Mutating an antibody Fv against an HTH cro/C1-type domain-containing protein from Bdellovibrionota

Target sequence: MKQDAKYDKKLKEFGMRVRSIREAKGWTLEQTEDYGWSNWQHLQKIESGKNVTLATIFKICEVFKIDPQTLFKD

Starting Fv, numbered sequentially along each chain: VH: EVQLVESGGGLVQPGGSLRLSCATSGFKFSGLAMSWVRQPPGKALEWLGFIRDKRSGETTEYSASVKGRFSISRDNSQSILYLQMNTLRAEDSATYYCARGGFGSTDRYYWGQGTSVTVSS VL: DIVMTQSPSSLAVSAGEKVTMSCKSSQSLLHKIANINLLAWYQQKPGQSPKLLIYWASERQSGVPDRFTGSGSGTDFTLTINGVQAEDLAVYYCKQSYDGATFGGGTKLELK

Backbone model:
Amino acid sequence: MKQDAKYDKKLKEFGMRVRSIREAKGWTLEQTEDYGWSNWQHLQKIESGKNVTLATIFKICEVFKIDPQTLFKD
Amino acid sequence: EVQLVESGGGLVQPGGSLRLSCATSGFKFSGLAMSWVRQPPGKALEWLGFIRDKRSGETTEYSASVKGRFSISRDNSQSILYLQMNTLRAEDSATYYCARGGFGSTDRYYWGQGTSVTVSS
Amino acid sequence: DIVMTQSPSSLAVSAGEKVTMSCKSSQSLLHKIANINLLAWYQQKPGQSPKLLIYWASERQSGVPDRFTGSGSGTDFTLTINGVQAEDLAVYYCKQSYDGATFGGGTKLELK
């Protein structure tokens, strides 16, 4: 089955948006651990298009200090 | 103690080449993006480019003024940042600084002391 | 390319006075998703390397005195020094980091 392939473009677009926020703040992946992210390898996979849980979305918003709806605008 | 020390500056003829080094200590070099900035005597600062951290693929971006002539590289095992300058011109005469951080970084509060480059016949 | 214009190019004030300097960009520096303005202010004292004062338009870097205030959004930004001191003699640069990086031409602060 190709369920993940069906959403692959949207997952990659989401990952790119997360990366854009991180780089706008001037943080490298490893530096995110100084700001409350627990595992930079997990964030790297998210930025590359790995699917995430709702809890992970809330964690992203908490660490990067953004409104959850901002991640899904457009 | 965070330290950044530039070296390799000097007098060079137009059309020549020079490689600058930035020796770093006191932080995890491979986990940070690094930049080069220059300042001609009596003039404003000019950003030249940056290189991303190891985990971000060490990709580079350059200002239009030096793209194609300058290249930035890093040796993560020795914690050294490099600037290779080719086809040098009189207008490249400046003090060259290395700094922690990339183009999107706003925390470039660690700069080296600078190394002087003079391009003259 | 984003052009950064600073004014005035220089000014002289007495110690204790309030100083305001302007930085304008040719396009908006607001990162709409992160909701931050990608504008920084640097201080360069004579014979020294630049030092970051303000990031994200209005956030003071650690160790920067309260007399330094950054403000503005989009294309128009201001650095204010409320109660200038002798050690504030420097050139002040704004820098955009929205697309690559570009410094302004600088504002030189002199004390009378």

Every structure and binding effect described here is a computational prediction, not a measurement.

1. Problem: Evaluate heavy S56N/light A34D against the starting design, our current lead: is the predicted binding better, worse or equivalent? Solution: Far worse, and the candidate has no reliable pose. Heavy S56 only grazes target R19, R22 and L29, while light A34 grazes target I21 and I66. An aspartate may be costly beside those isoleucines, which cannot replace the water around its charge, though the asparagine could also be responsible.

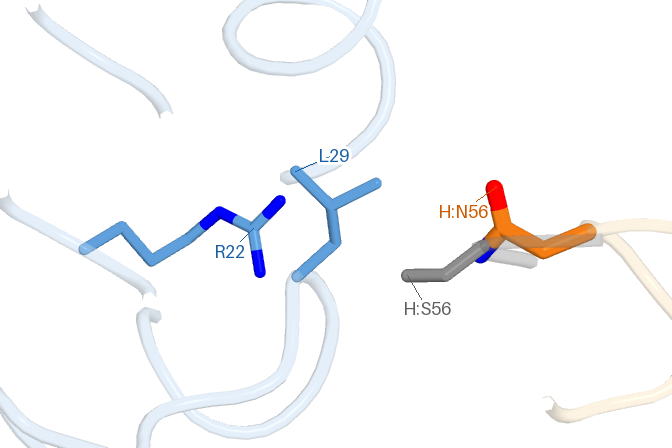
Heavy S56N, laid onto the earlier pose near target R22 and L29, with the old side chain gray, the new one orange and target residues blue. In every panel, a dashed line is a polar contact in that particular model; the text follows the consensus of the predictions, so the two can differ.

2. Problem: Say whether heavy R52H/S105L is predicted to hurt or help binding. Solution: It hurts badly, leaving no trustworthy placement. In the current lead, heavy R52 forms a salt bridge with target E23, despite lying near the like charge of target R19. Histidine is shorter and mostly neutral, so it probably cannot keep that bridge. Heavy S105 has no stable contact to lose, but leucine adds bulk to CDR-H3.

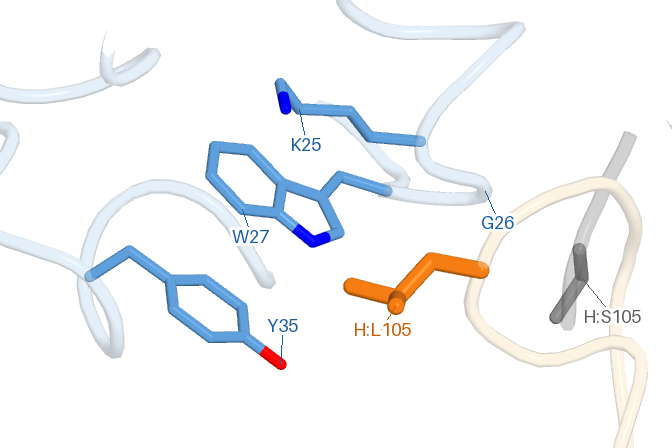
Heavy S105L with target K25, G26, W27 and Y35.

3. Problem: A colleague expects heavy G31H/light H31L to bind more poorly than the current lead. Do the predictions agree? Solution: Yes, predicted binding is weaker, and the pose is uncertain. Light H31 hydrogen-bonds to target S20 and rests against target I21 and A24; leucine could supply packing but not that bond. Heavy G31 bonds through its backbone to target T28, a close approach that a histidine ring might obstruct.

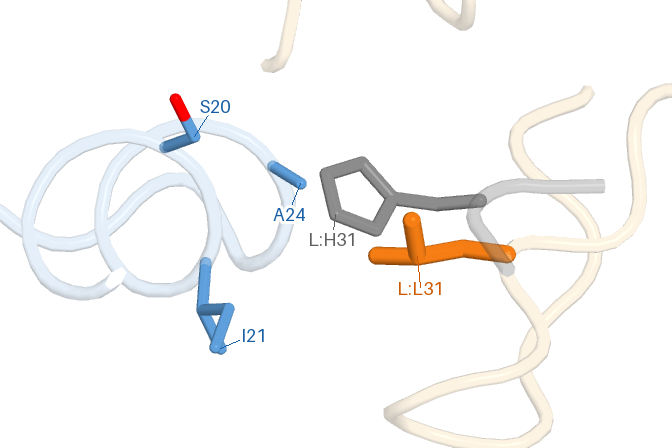
Light H31L with target S20, I21 and A24.

4. Problem: Could heavy L32F/R52D boost predicted affinity? Solution: No, it likely reduces it sharply, and no dependable pose emerges. Aspartate at heavy 52 would remove the repulsion from target R19, but would face target E23 with a like charge. Phenylalanine may also be too large where heavy L32 lies against target Q31. Both replacements of heavy R52 have fared poorly, suggesting that its bridge matters, although neither comes alone.

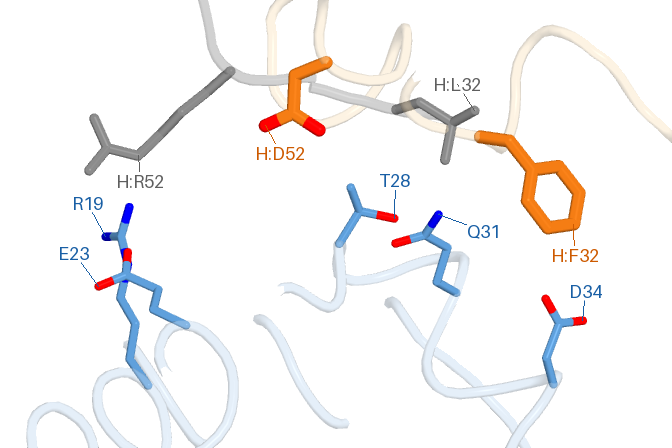
Heavy L32F/R52D with target R19, E23, T28, Q31 and D34.

5. Problem: Is heavy T106S/light I33L likely to make the binder stickier in the model? Solution: Yes, likely stickier, and this candidate becomes the current lead. Light L33 covers target R17, I21 and T70 just as isoleucine does. Nearby, light A34 now packs against target I21, and light H31 shifts its packing from there to target S20. Leucine branches farther from the backbone, which may let CDR-L1 settle better on this helix. Heavy 106 merely loses a faint touch with target K25 and G26, but may share the credit.

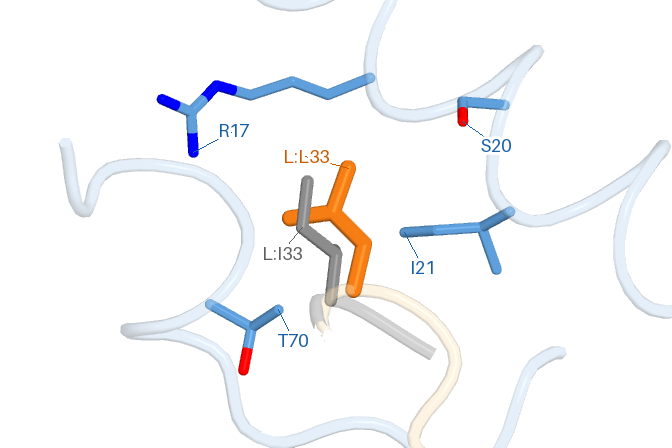
Light I33L with target R17, S20, I21 and T70.

6. Problem: Does heavy F103Y/R108T make the binder stickier, by prediction? Solution: No, about equally sticky, so the current lead stays. Heavy F103 lies across target E23, G26, W27 and T28, whereas tyrosine keeps only E23 and G26. Threonine at heavy 108 gives up the arginine's hydrogen bond to the backbone of target K25. These contacts seem dispensable here: a visible interaction need not contribute much.

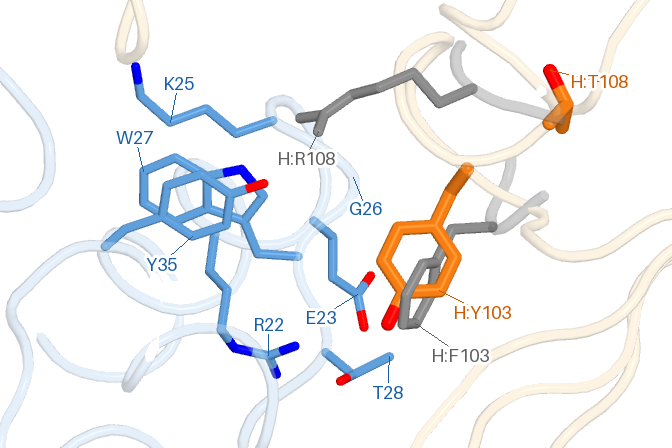
Heavy F103Y/R108T with target R22, E23, K25 to T28 and Y35.

7. Problem: Evaluate light H31N/I36Q: is the modelled binding better, worse or equivalent? Solution: Much worse, with no credible pose. Light H31 both bonds to target S20 and packs against target S20 and A24, and asparagine may lack the reach and ring surface to do the same. Light I36 lies on target A24 and K25, where a polar glutamine would plausibly make a poorer cover. Either mutation could unsettle CDR-L1.

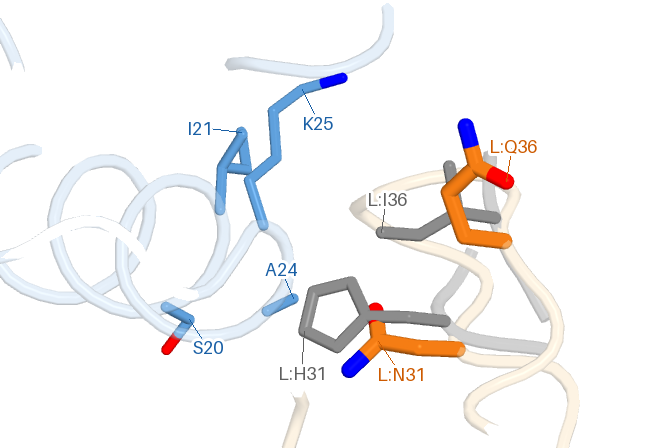
Light H31N/I36Q with target S20, I21, A24 and K25.

8. Problem: Say whether heavy A33L/light L33I should hurt or help predicted binding. Solution: It hurts greatly. The restored isoleucine still meets target R17, I21 and T70, but the packing gained in candidate 5, light H31 on target S20 and light A34 on target I21, disappears. That supports a role for leucine in seating the loop. However, heavy 33 also loses its slight touch with target T28, and heavy F103 leaves that residue too, so the enlarged heavy side chain may be disruptive.

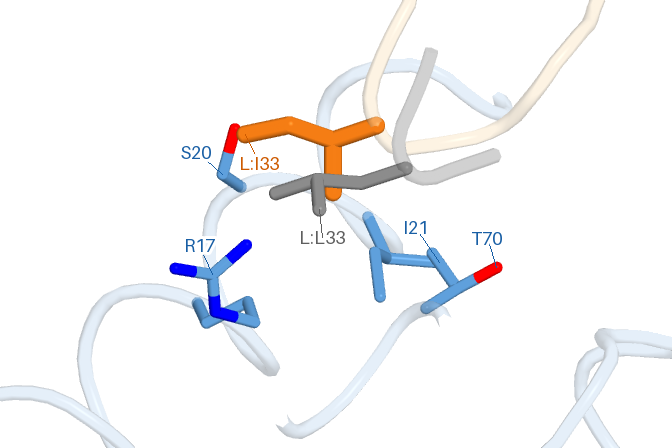
Light L33I with target R17, S20, I21 and T70.

9. Problem: My colleague thinks heavy R55Q/light L33V weakens predicted binding. What is your opinion? Solution: The prediction agrees, by a wide margin. Glutamine trades the salt bridge to target E30 for a hydrogen bond, keeping the packing on target E30 and W40 and the backbone bond to target Q44. Valine retains leucine's partners. Elsewhere, heavy S56 gains a backbone bond to target R19, while heavy L32 leaves target Q31 and heavy F103 leaves target G26 and T28. The modest changes at the mutated sites do not readily explain so large a drop.

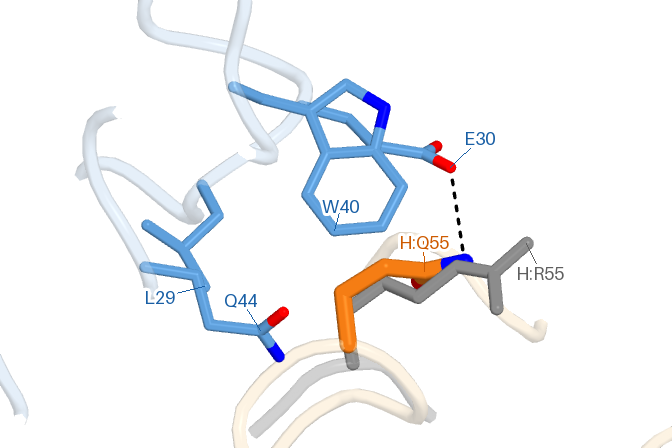
Heavy R55Q with target L29, E30, W40 and Q44.

10. Problem: Could heavy R55F/light L38F raise the computed affinity? Solution: No, it likely falls steeply, and the Fv cannot be placed with confidence. Heavy R55 is a flexible chain lying along target E30 and W40, and light L38 sits against the small target A24. A rigid aromatic ring might crowd either site, even with a tryptophan nearby to pack against.

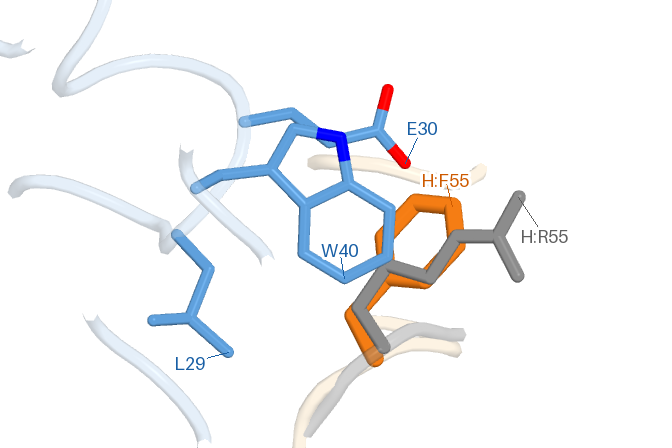
Heavy R55F, laid onto the earlier pose, with target L29, E30 and W40.

11. Problem: Is heavy G31S/L32E likely to give a stickier modelled binder? Solution: Yes, likely stickier, and both mutations join the current lead. Heavy S31 preserves the backbone bond to target T28 and adds packing on target E30. Heavy E32 hydrogen-bonds to target Q31, which leucine only leans on. In CDR-H3, heavy S106 now meets target G26, and heavy R108 packs against target Q31 and forms a salt bridge with target D34. This polar helix seems to suit polar partners, though the two mutations cannot be credited separately.

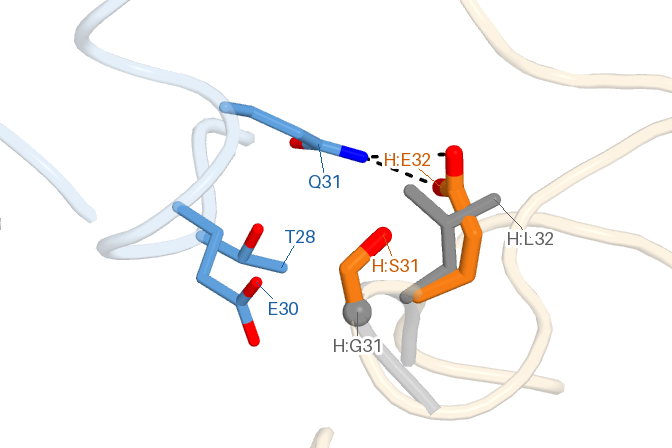
Heavy G31S/L32E with target T28, E30 and Q31.

12. Problem: Does heavy G104S/light E59T make the binder stickier in the prediction? Solution: No, far less sticky. Where glycine brushes target E23, A24 and G26, serine hydrogen-bonds to the backbone of A24 and G26. But heavy S105 loses its backbone-to-backbone bond with target A24, and heavy S106 leaves target G26. Light 59 has no lasting contact either way. New bonds can displace old ones, although that exchange may not account for the whole loss.

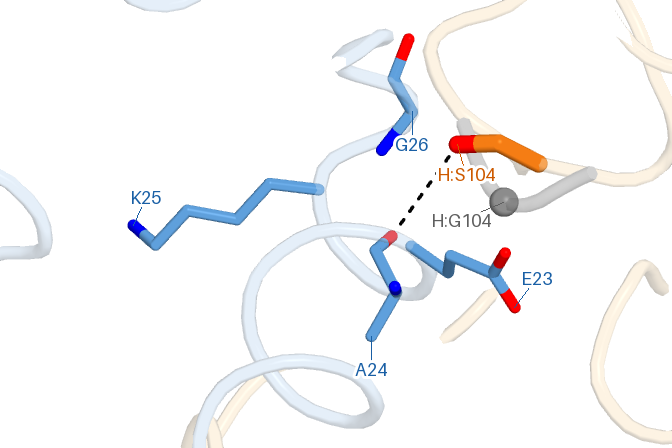
Heavy G104S with target E23, A24, K25 and G26.

13. Problem: Evaluate heavy S105E/R108Y: better, worse or equivalent in predicted binding? Solution: Worse. Heavy E105 loses serine's backbone bond to target A24 and only skims target A24 and G26. Tyrosine at heavy 108 keeps neither the packing on target Q31 nor the bridge to target D34. Heavy S106 also leaves target G26, and heavy D107 loses its hydrogen bond to target Y35. The arginine, replaceable in candidate 6, may matter more now that it has an acidic partner.

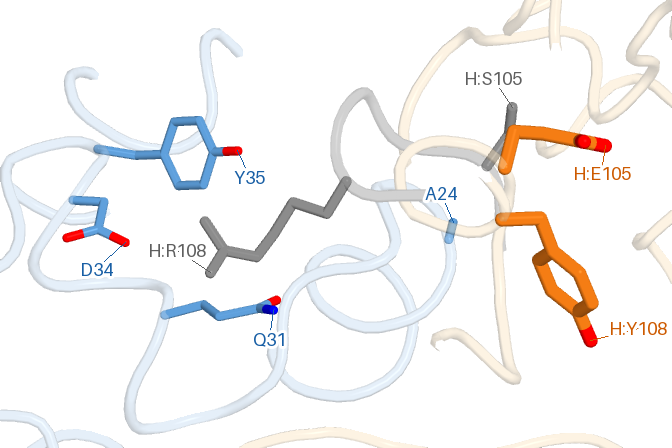
Heavy S105E/R108Y with target A24, Q31, D34 and Y35.

14. Problem: Say whether heavy R55G/S105P hurts or helps the computed binding. Solution: Neither, and the current lead stands. Glycine sheds the bridge to target E30 and the packing on target E30 and W40, keeping only the backbone bond to target Q44. Proline, which lacks a backbone NH, loses the bond to target A24 and just grazes target A24 and K25. Apparently neither the arginine side chain nor that bond is essential.

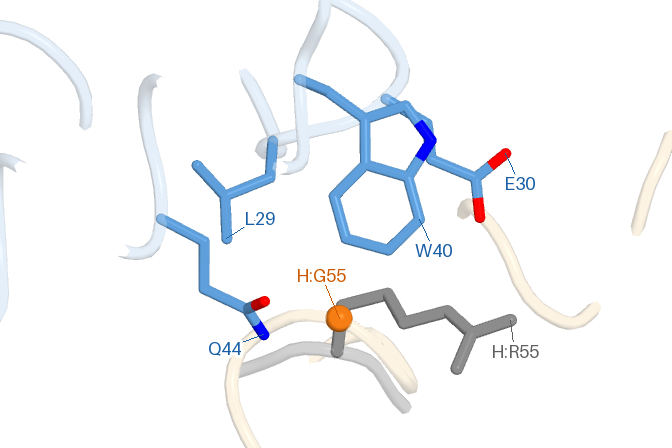
Heavy R55G with target L29, E30, W40 and Q44.

15. Problem: Is it true, as my colleague suspects, that heavy R55G/light D99G is predicted to bind more poorly? Solution: No, predicted binding is comparable, and the candidate is not adopted. Heavy G55 again keeps just the backbone bond to target Q44. Light 99, in CDR-L3, makes no consistent contact in either form, and heavy S105 loses its bond to target A24. With glycine tolerated twice, the drops in candidates 9 and 10 more plausibly reflect the light-chain mutations or ill-fitting replacements than the missing salt bridge.

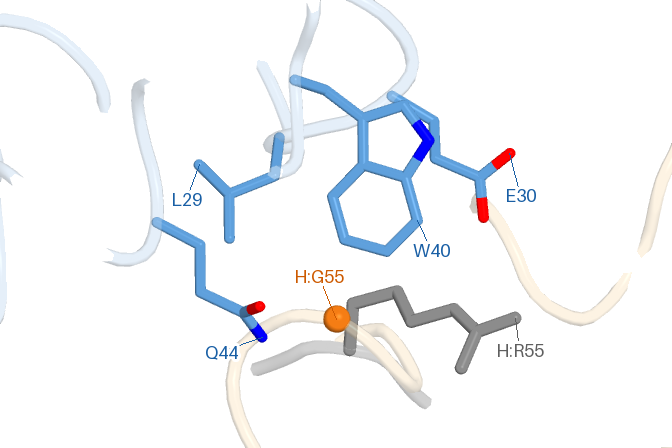
Heavy R55G beside target L29, E30, W40 and Q44.

16. Problem: Could heavy F103R/G104S boost the expected affinity? Solution: No, it likely stays level, so neither mutation is kept. Arginine abandons phenylalanine's packing on target E23, G26, W27 and T28. Heavy S104 bonds to the backbone of target A24 as heavy S105 lets go. Perhaps in compensation, heavy D107 packs against target Y35, heavy R108 packs against target D34, and light W56 bonds to the backbone of target K25. Serine at heavy 104 is thus tolerable here, so the loss in candidate 12 may involve light E59T or the surrounding loop.

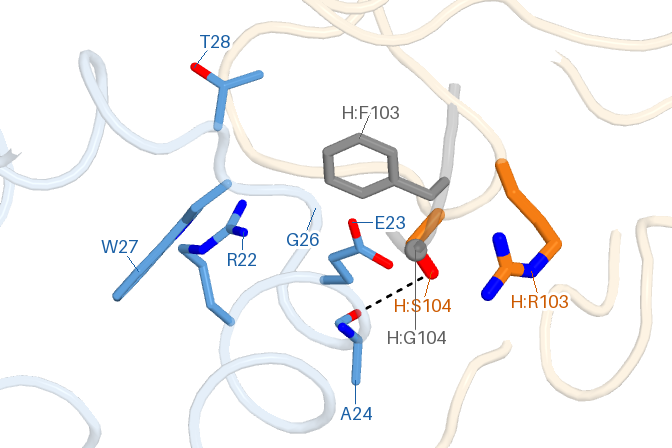
Heavy F103R/G104S with target R22, E23, A24, G26, W27 and T28.

The best design overall is candidate 11, carrying heavy G31S/L32E/T106S and light I33L. It has a confidently modelled interface and is predicted to bind far better than the start.

Final sequence: VH: EVQLVESGGGLVQPGGSLRLSCATSGFKFSSEAMSWVRQPPGKALEWLGFIRDKRSGETTEYSASVKGRFSISRDNSQSILYLQMNTLRAEDSATYYCARGGFGSSDRYYWGQGTSVTVSS VL: DIVMTQSPSSLAVSAGEKVTMSCKSSQSLLHKLANINLLAWYQQKPGQSPKLLIYWASERQSGVPDRFTGSGSGTDFTLTINGVQAEDLAVYYCKQSYDGATFGGGTKLELK

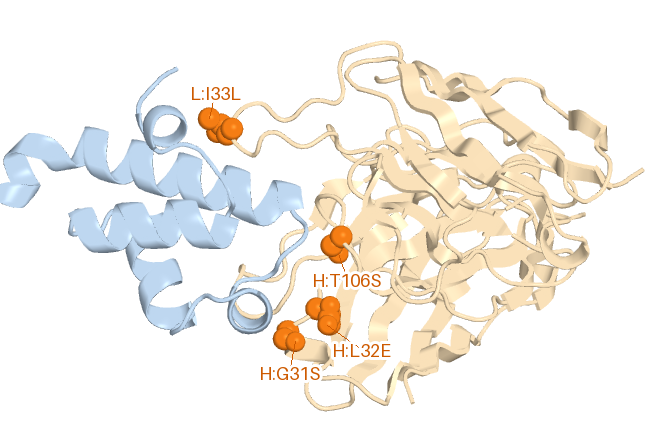
The whole final complex, with the target pale blue, the binder pale orange and side chains that differ from the start as orange spheres.

What does this target want from a binder? Since mutations come in pairs, preferences at single positions remain inferences. On the target helix from R17 to K25, the predictions favor close, largely nonpolar packing: leucine at light 33, a small residue at light 34, aliphatic side chains at light 36 and 38, and light W56 against target K25. They also favor histidine at light 31 for target S20 and arginine at heavy 52 for target E23.

Around target T28 to Y35, the predictions favor polar partners: a small serine at heavy 31, glutamate at heavy 32 for target Q31, heavy K28 for target E30, heavy D107 for target Y35 and heavy R108 for target D34. The side chains at heavy 55, 103 and 105 appear more negotiable.

The predictions argue against added bulk at heavy 31 to 33 beyond that small serine, an aromatic ring at light 38, beta-branched residues at light 33, charged or polar replacements at light 34 and 36, and giving up heavy R52.